# Recognizing a DUF6265 domain with a minibinder

A surface that mixes nonpolar and charged side chains poses a double problem. A binder must cover the hydrophobic part while leaving nearby charges either paired or in water. The target here, a DUF6265 domain-containing protein from Pseudomonadota, presented such a surface: a group of strands with an aromatic-rich patch, acidic residues and several arginines. All structures and binding effects described here were computed, not measured.

Target sequence: MKARVSVIAAAVLLSLSLSVKAHAGDLPDWLTGEWRQDRGDRWDEEVWTLPRGGMMIGVGRAGRGDSLRSWEVMRIVRAADGTLTFHGAPEGGPATVFPLVGQGVREISFANPDHDYPQRIRYWREGRLLMAETSKMDGSAAQSWTYSPAGE

Starting binder, 65 residues: PNLMYEPKYSEAQEDAIVEQFQEVLRKMSPEDRQRFLREFKEQHPNDPQAIAVLREAIEAVDREQ

Folding the sequences together gives this model.
Amino acid sequence: MKARVSVIAAAVLLSLSLSVKAHAGDLPDWLTGEWRQDRGDRWDEEVWTLPRGGMMIGVGRAGRGDSLRSWEVMRIVRAADGTLTFHGAPEGGPATVFPLVGQGVREISFANPDHDYPQRIRYWREGRLLMAETSKMDGSAAQSWTYSPAGE
Amino acid sequence: PNLMYEPKYSEAQEDAIVEQFQEVLRKMSPEDRQRFLREFKEQHPNDPQAIAVLREAIEAVDREQ
Repeated sequence: MKARVSVIAAAVLLSLSLSVKAHAGDLPDWLTGEWRQDRGDRWDEEVWTLPRGGMMIGVGRAGRGDSLRSWEVMRIVRAADGTLTFHGAPEGGPATVFPLVGQGVREISFANPDHDYPQRIRYWREGRLLMAETSKMDGSAAQSWTYSPAGE
Repeated sequence: PNLMYEPKYSEAQEDAIVEQFQEVLRKMSPEDRQRFLREFKEQHPNDPQAIAVLREAIEAVDREQ
């Protein structure tokens, strides 16, 4: 009884101390807006709401001329304990969750090493532009976007 | 951003794939194009980029009509 109780208590405490690393952060209000990249007839866009109620909601689309290639819905969620997660749902399917792994003044990174692709998602600002990058954990298979504010 | 697939084809390769299939797609009915897409997904479940490129090509052909 005593030895079993002690081992269980130690295992529970160790389990709690080894829980998934939770990164606290601030919702990236600098991501808010309508963003577009045009390269010839190819286009990519994202739209993000202002932070409200611990959440930012985003949508993304990509295509060529009048043809849609892909779309996605996204959320960045700040839990009551302050941790941030990115939720990506391509074409209305099941969401994949990417915990916050880094944040700066106008830069934010999320990662999920257990996902196939992407494993990392990064946003940052360069002047008036919004930059985005997806990749594997080691930076391979990187794809990037240079977005301008739409309507300006 | 791209939350769907690891990119395996360049944009130039995607364009070539689209062009290569458009003539065949134009000879199909809209119903046959959707059947072709469904069968392509079943036969190539591990190539989501190709599926997305095919969907785009079908939408382009549908719009021409």

The binder's N-terminal loop lay across the nonpolar patch. Its first helix offered carboxylates to target R39, R42, R64 and R69, and its third helix ran beside target residues 64 to 69. Each mutant was made from the best design so far, the incumbent, and compared with it.

## P1K

Binder P1, at the tip of the loop, rested against target Y123, T134 and W145. When lysine replaced it, predicted binding fell sharply, and the edit was discarded. The mutant could not be placed reliably on the target. A charged side chain probably paid too much to shed its water among these largely nonpolar neighbours.

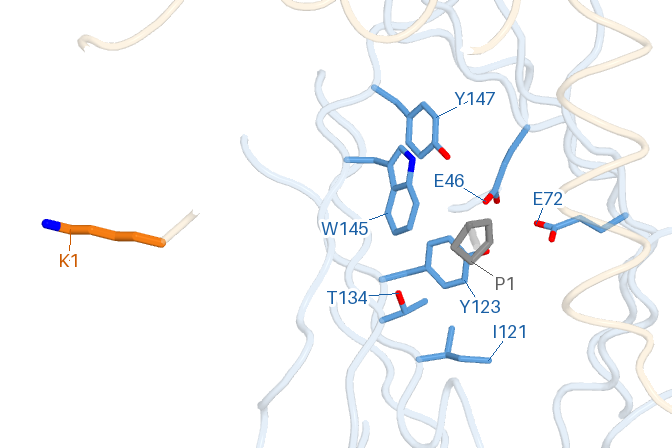
P1K is overlaid on the earlier pose near target Y123, T134 and W145, with the old side chain gray, the new one orange and target residues blue. Throughout, dashed lines are the polar contacts of just the one model drawn; the text goes by what most predictions agree on, which may be fewer bonds.

## P1M

The same proline, touching target Y123, T134 and W145, was changed to methionine. The edit was predicted to be highly beneficial, and the mutant became the incumbent. M1 kept those neighbours, reached target F86 and I121, and hydrogen-bonded through its backbone to E46, E72 and Y147. Flexible nonpolar packing and a well-paired backbone plausibly helped in this background, although contacts along the third helix also shifted.

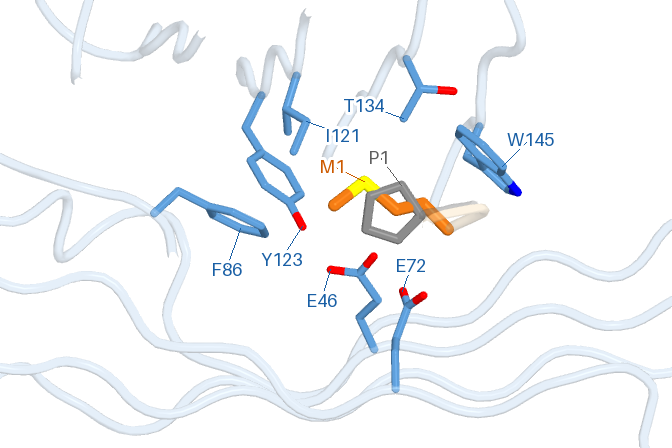
P1M is shown with target E46, E72, F86, I121, Y123, T134 and W145.

## A60M

Binder A60, in the third helix, had no lasting contact with the target. Per the model, methionine there probably impaired recognition, so alanine stayed. M60 only grazed target S67, while binder E59 lost its hydrogen bond to that serine. Despite contacts gained elsewhere, the larger side chain may have disturbed its neighbours without finding a surface to cover.

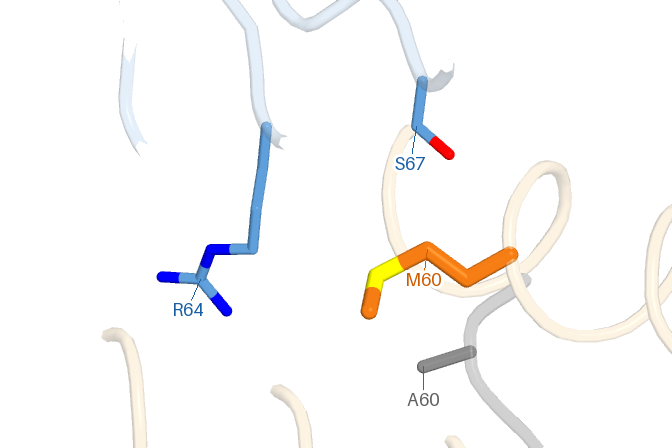
A60M is shown beside target R64 and S67.

## A52V

Earlier in that helix, binder A52 lay against target R69. The valine mutant performed on par with the incumbent in the predictions and was not adopted. V52 touched the same arginine and nothing new, suggesting room for a branched side chain but little reward for it.

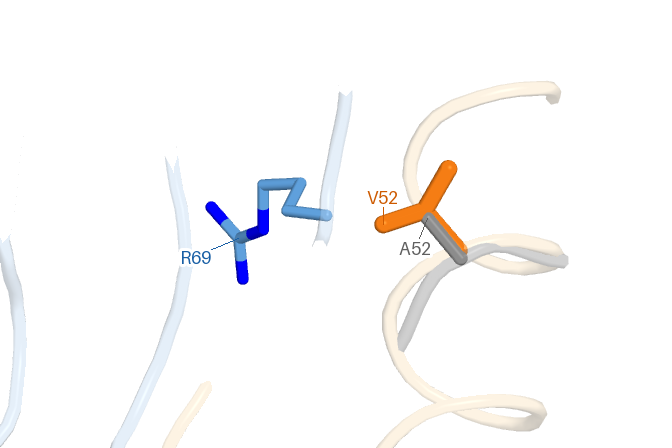
A52V is shown beside target R69.

## E56M

Binder E56, also in the third helix, leaned on target R69 and formed a salt bridge with it. The methionine mutant was expected to bind more weakly than the incumbent and was set aside. M56 spread over target R64, S67, L68 and R69, but the salt bridge vanished, as did contacts made by binder A52, R55 and E59. With these neighbours, the added packing apparently did not repay the losses.

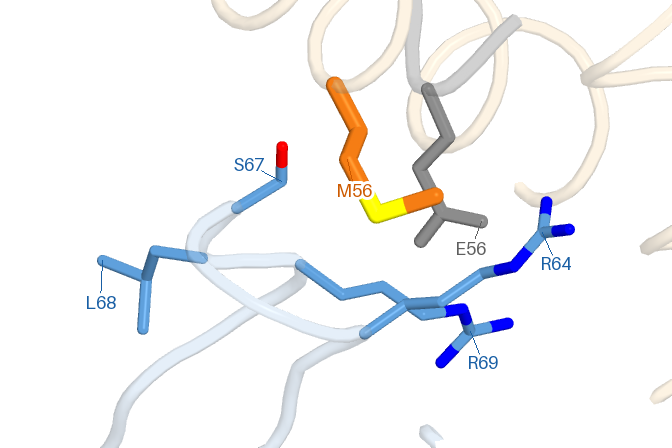
E56M is shown with target R64, S67, L68 and R69.

## L3R, E6A and P7V

These edits all fell in the binder's loop. L3 sat among target E72, M74, F86, G88, P90 and P118. E6 paired with target K136 and touched Y117 and A141, while P7 met Y117 and Q143. With the edits applied together, predicted binding dropped steeply, and the incumbent stayed. No dependable bound arrangement emerged. Arginine in a mostly hydrophobic site was a plausible cause, but its effect could not be separated from removing the carboxylate or the proline.

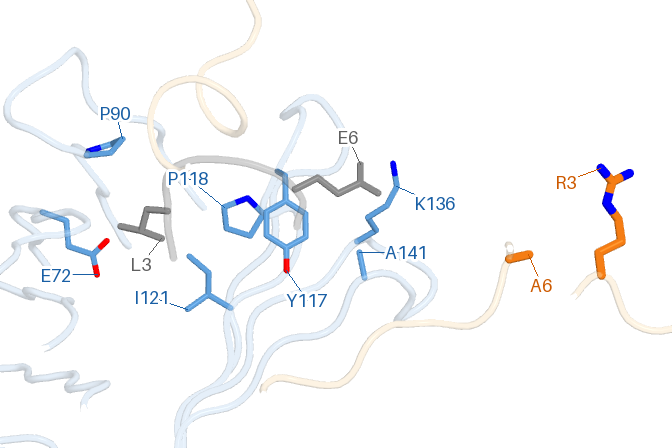
L3R and E6A are overlaid on the earlier pose near target E72, P90, Y117, P118 and K136.

## A52V, E56M and E59Q

In the binder's third helix, A52 and E56 both contacted target R69, and E59 hydrogen-bonded to target S67. Applied together, the three edits were predicted to be beneficial, and all were carried forward. V52 and M56 lay against target R69, with M56 also reaching R64. Q59 touched target S67 and L68 and hydrogen-bonded to the L68 backbone. Binder R55 gained a salt bridge to target E91, and binder R63 a hydrogen bond to the D66 backbone.

Neither A52V nor E56M had helped alone, which pointed to E59Q or to cooperation among the edits. Glutamine can donate hydrogen bonds where glutamate cannot, but its contribution was not isolated.

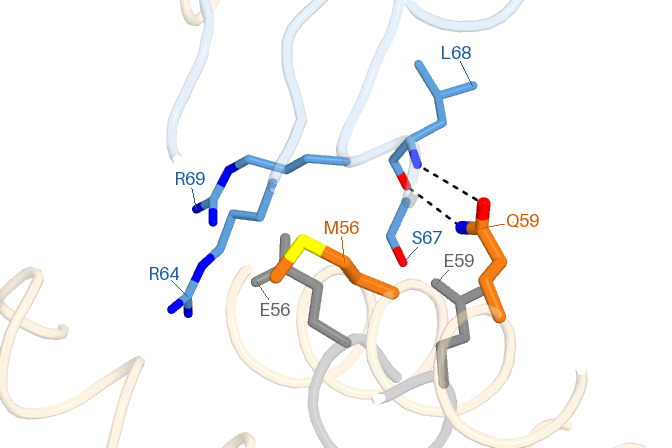
E56M and E59Q are shown with target R64, S67, L68 and R69.

## R63A

Near the binder's C-terminus, R63 touched and hydrogen-bonded to target D66 and S67. According to the model, trimming it to alanine probably left recognition intact. The incumbent was retained. A63 made no persistent contact, so the arginine's bonds were perhaps worth little more than the bonds to water that they replaced.

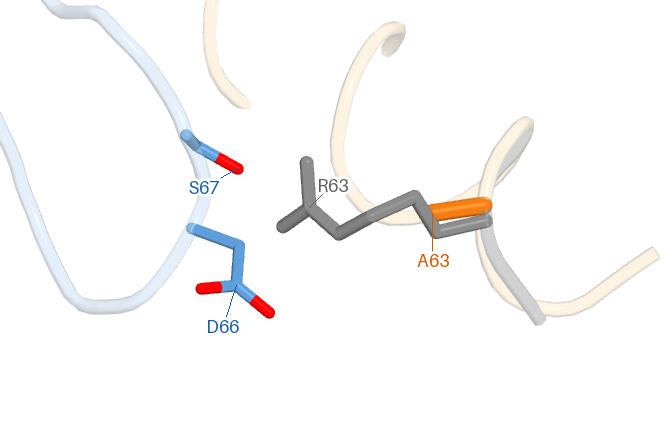
R63A is shown beside target D66 and S67.

## P48K

Binder P48, early in the third helix, had no regular partner on the target. In the predictions, the lysine mutant performed about as well as the incumbent, and it was not kept. K48 merely brushed target D116, probably too lightly for the opposite charges to matter.

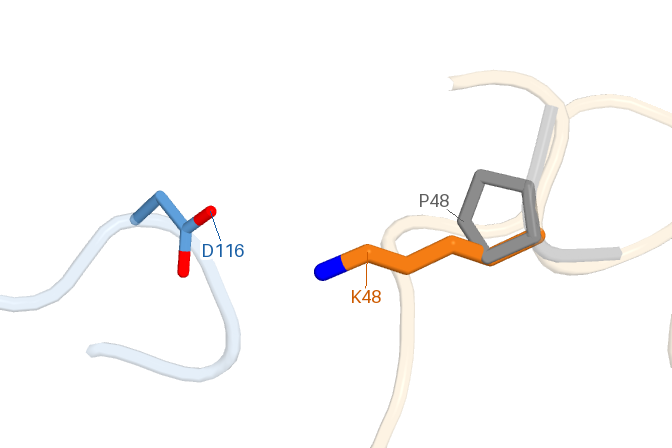
P48K is shown beside target D116.

## Q49D

The next binder residue, Q49, made only glancing contact with target R69. The aspartate mutant was expected to bind far more weakly and was rejected. D49 had no stable contact with the target, while binder L3 gained contacts with target E72 and I121. These changes did not explain so large a loss.

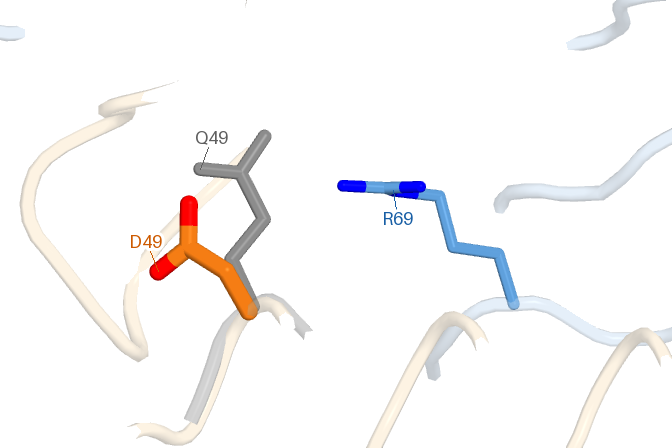
Q49D is shown beside target R69.

## A60M alongside V52, M56 and Q59

Binder A60, now in the remodelled helix, just skimmed target S67. When methionine was introduced here again, predicted binding rose, and the mutant became the incumbent. This time M60 settled against target R64, which binder M56 also touched. Arginine has a hydrocarbon stem that methionine can cover, and the earlier helix edits may have brought it within reach. That would account for opposite outcomes from an identical edit.

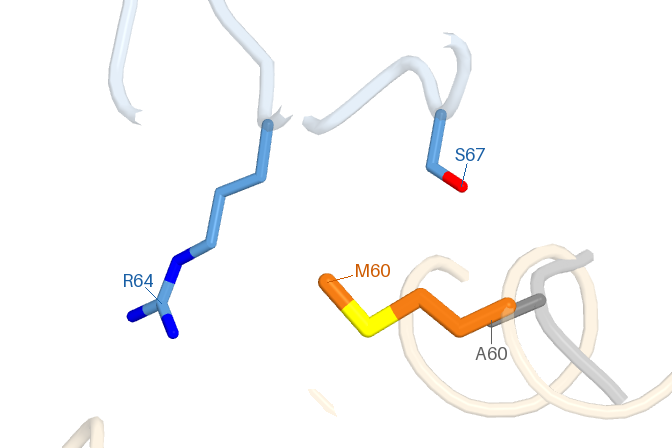
A60M is shown with target R64 and S67.

## E11V, E14N and R63M

In the binder's first helix, E11 formed a salt bridge with target R39 and touched R42, and E14 paired with R42 and R69. Binder R63 hydrogen-bonded to target D66 and S67. Together, the edits were predicted to be strongly detrimental, and none was kept. V11 still touched target R42 and M63 still touched D66, but N14 scarcely reached R69, and binder M60 left R64. Since removing R63 had been tolerated, the lost glutamate salt bridges were the likelier cause, though neither was tested alone.

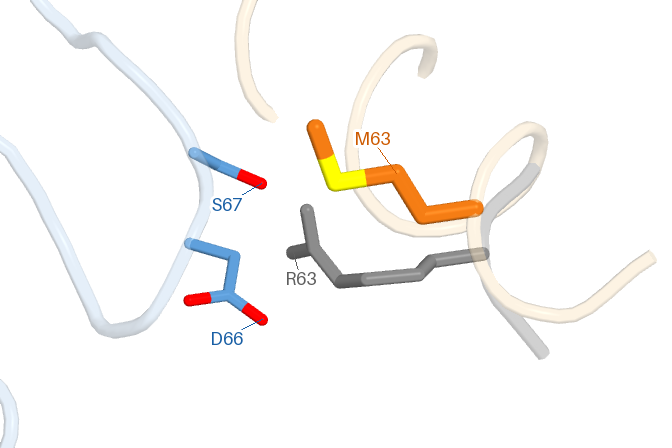
R63M is shown beside target D66 and S67.

## E6W, E11Y and Q49Y

Aromatic residues replaced binder E6, the partner of target K136; E11, the partner of target R39; and Q49, at the fringe of target R69. Per the model, this probably impaired recognition severely, and the incumbent stood. W6 gave up the old contacts and only grazed target D116. Y11 lay against target R39 and R42 and hydrogen-bonded to R39, while Y49 remained marginal. The rings seemed poor substitutes for charge pairing, although position 49 had already proved sensitive and may have contributed.

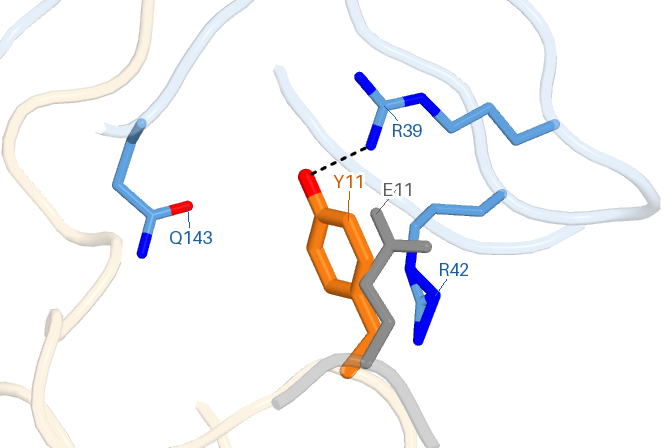
E11Y is shown with target R39, R42 and Q143.

## M1V

Binder M1 nestled among target F86, I121, Y123, T134 and W145, with its backbone bonded to E46 and E72. The valine mutant matched the incumbent in predicted binding, and methionine was retained. V1 no longer reached target F86 or I121 but preserved the other contacts, including the backbone bonds. Methionine's full reach therefore appeared dispensable in this design.

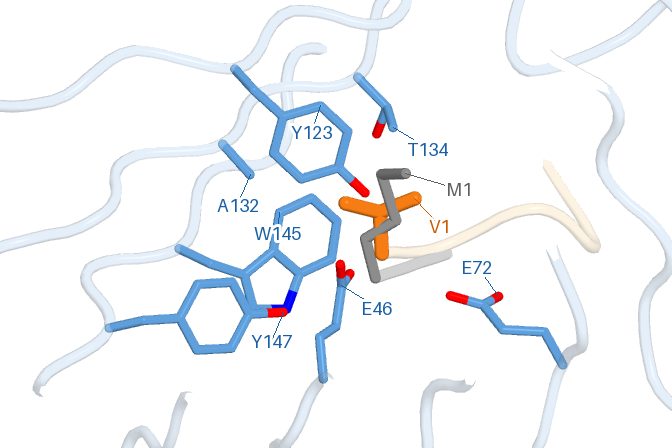
M1V is shown with target E46, E72, Y123, T134 and W145.

## M1P, P48K and R63A

These edits replaced binder M1 in the aromatic patch, the unengaged P48, and R63 beside target D66 and S67. The mutant was expected to bind about as well as the incumbent and was not adopted. P1 touched target M74, Y123, T134 and W145 without methionine's backbone bonds, and neither K48 nor A63 held a contact. Given the large earlier gain from P1M, the contacts did not explain this tie. The revised third helix may have reduced reliance on position 1, or the accompanying edits may have compensated.

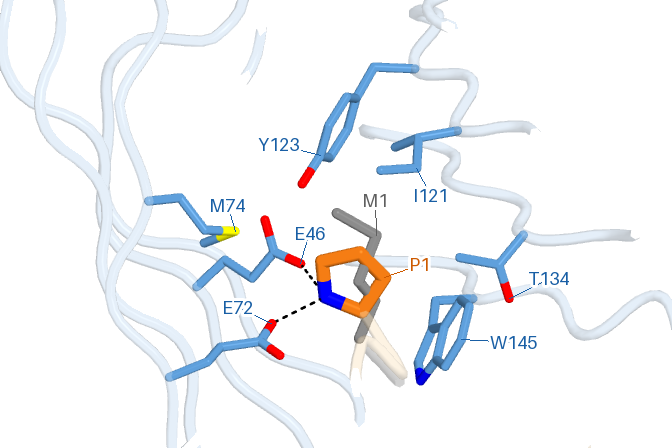
M1P is shown with target M74, Y123, T134 and W145.

## M1H

Histidine replaced binder M1, which had contacted target F86, I121, Y123, T134 and W145. With this edit, predicted binding went down sharply, and methionine stayed. H1 lay instead against target E46, W145 and Y147, hydrogen-bonding to Y147. Binder N2 lost its hold on target Q143 and W145, and L3 moved onto them. The rigid, polar ring probably suited the site poorly and displaced the loop.

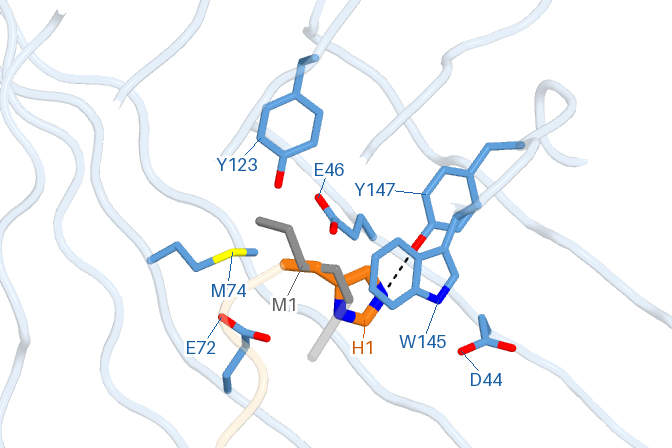
M1H is shown with target E46, Y123, W145 and Y147.

## The design with P1M, A52V, E56M, E59Q and A60M

The best design overall carried these five edits. It was predicted to bind far better than the starting binder, and its interface was modelled with confidence.

Final sequence: MNLMYEPKYSEAQEDAIVEQFQEVLRKMSPEDRQRFLREFKEQHPNDPQAIVVLRMAIQMVDREQ

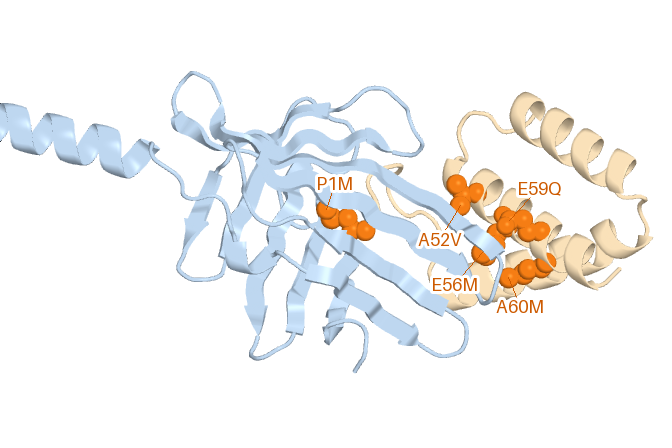
The final complex is shown with the target pale blue, the binder pale orange and the side chains that differ from the start as orange spheres.

## What this target wanted from a binder

The predictions favored nonpolar side chains where the binder's loop met the hydrophobic patch. Methionine suited position 1, valine matched it, and proline was tolerated in a later combination, whereas lysine and histidine were strongly disfavored. L3 appeared to be another hydrophobic anchor. Carboxylates at binder positions 6, 11, 14 and 15 complemented target K136, R39, R42, R64 and R69. Mutants that removed some of them or placed arginine at position 3 fared badly, although that evidence came from combined edits, and D15 was never varied.

Along the third helix, the predictions favored V52, M56 and Q59 as a set, followed by M60. This arrangement laid nonpolar side chains against target R64 and R69 and offered an amide to the L68 backbone. Either methionine was unfavorable when introduced alone into the original helix. The binder tolerated P48K and R63A, but aspartate at position 49 was best avoided, even though the original glutamine hardly met the target.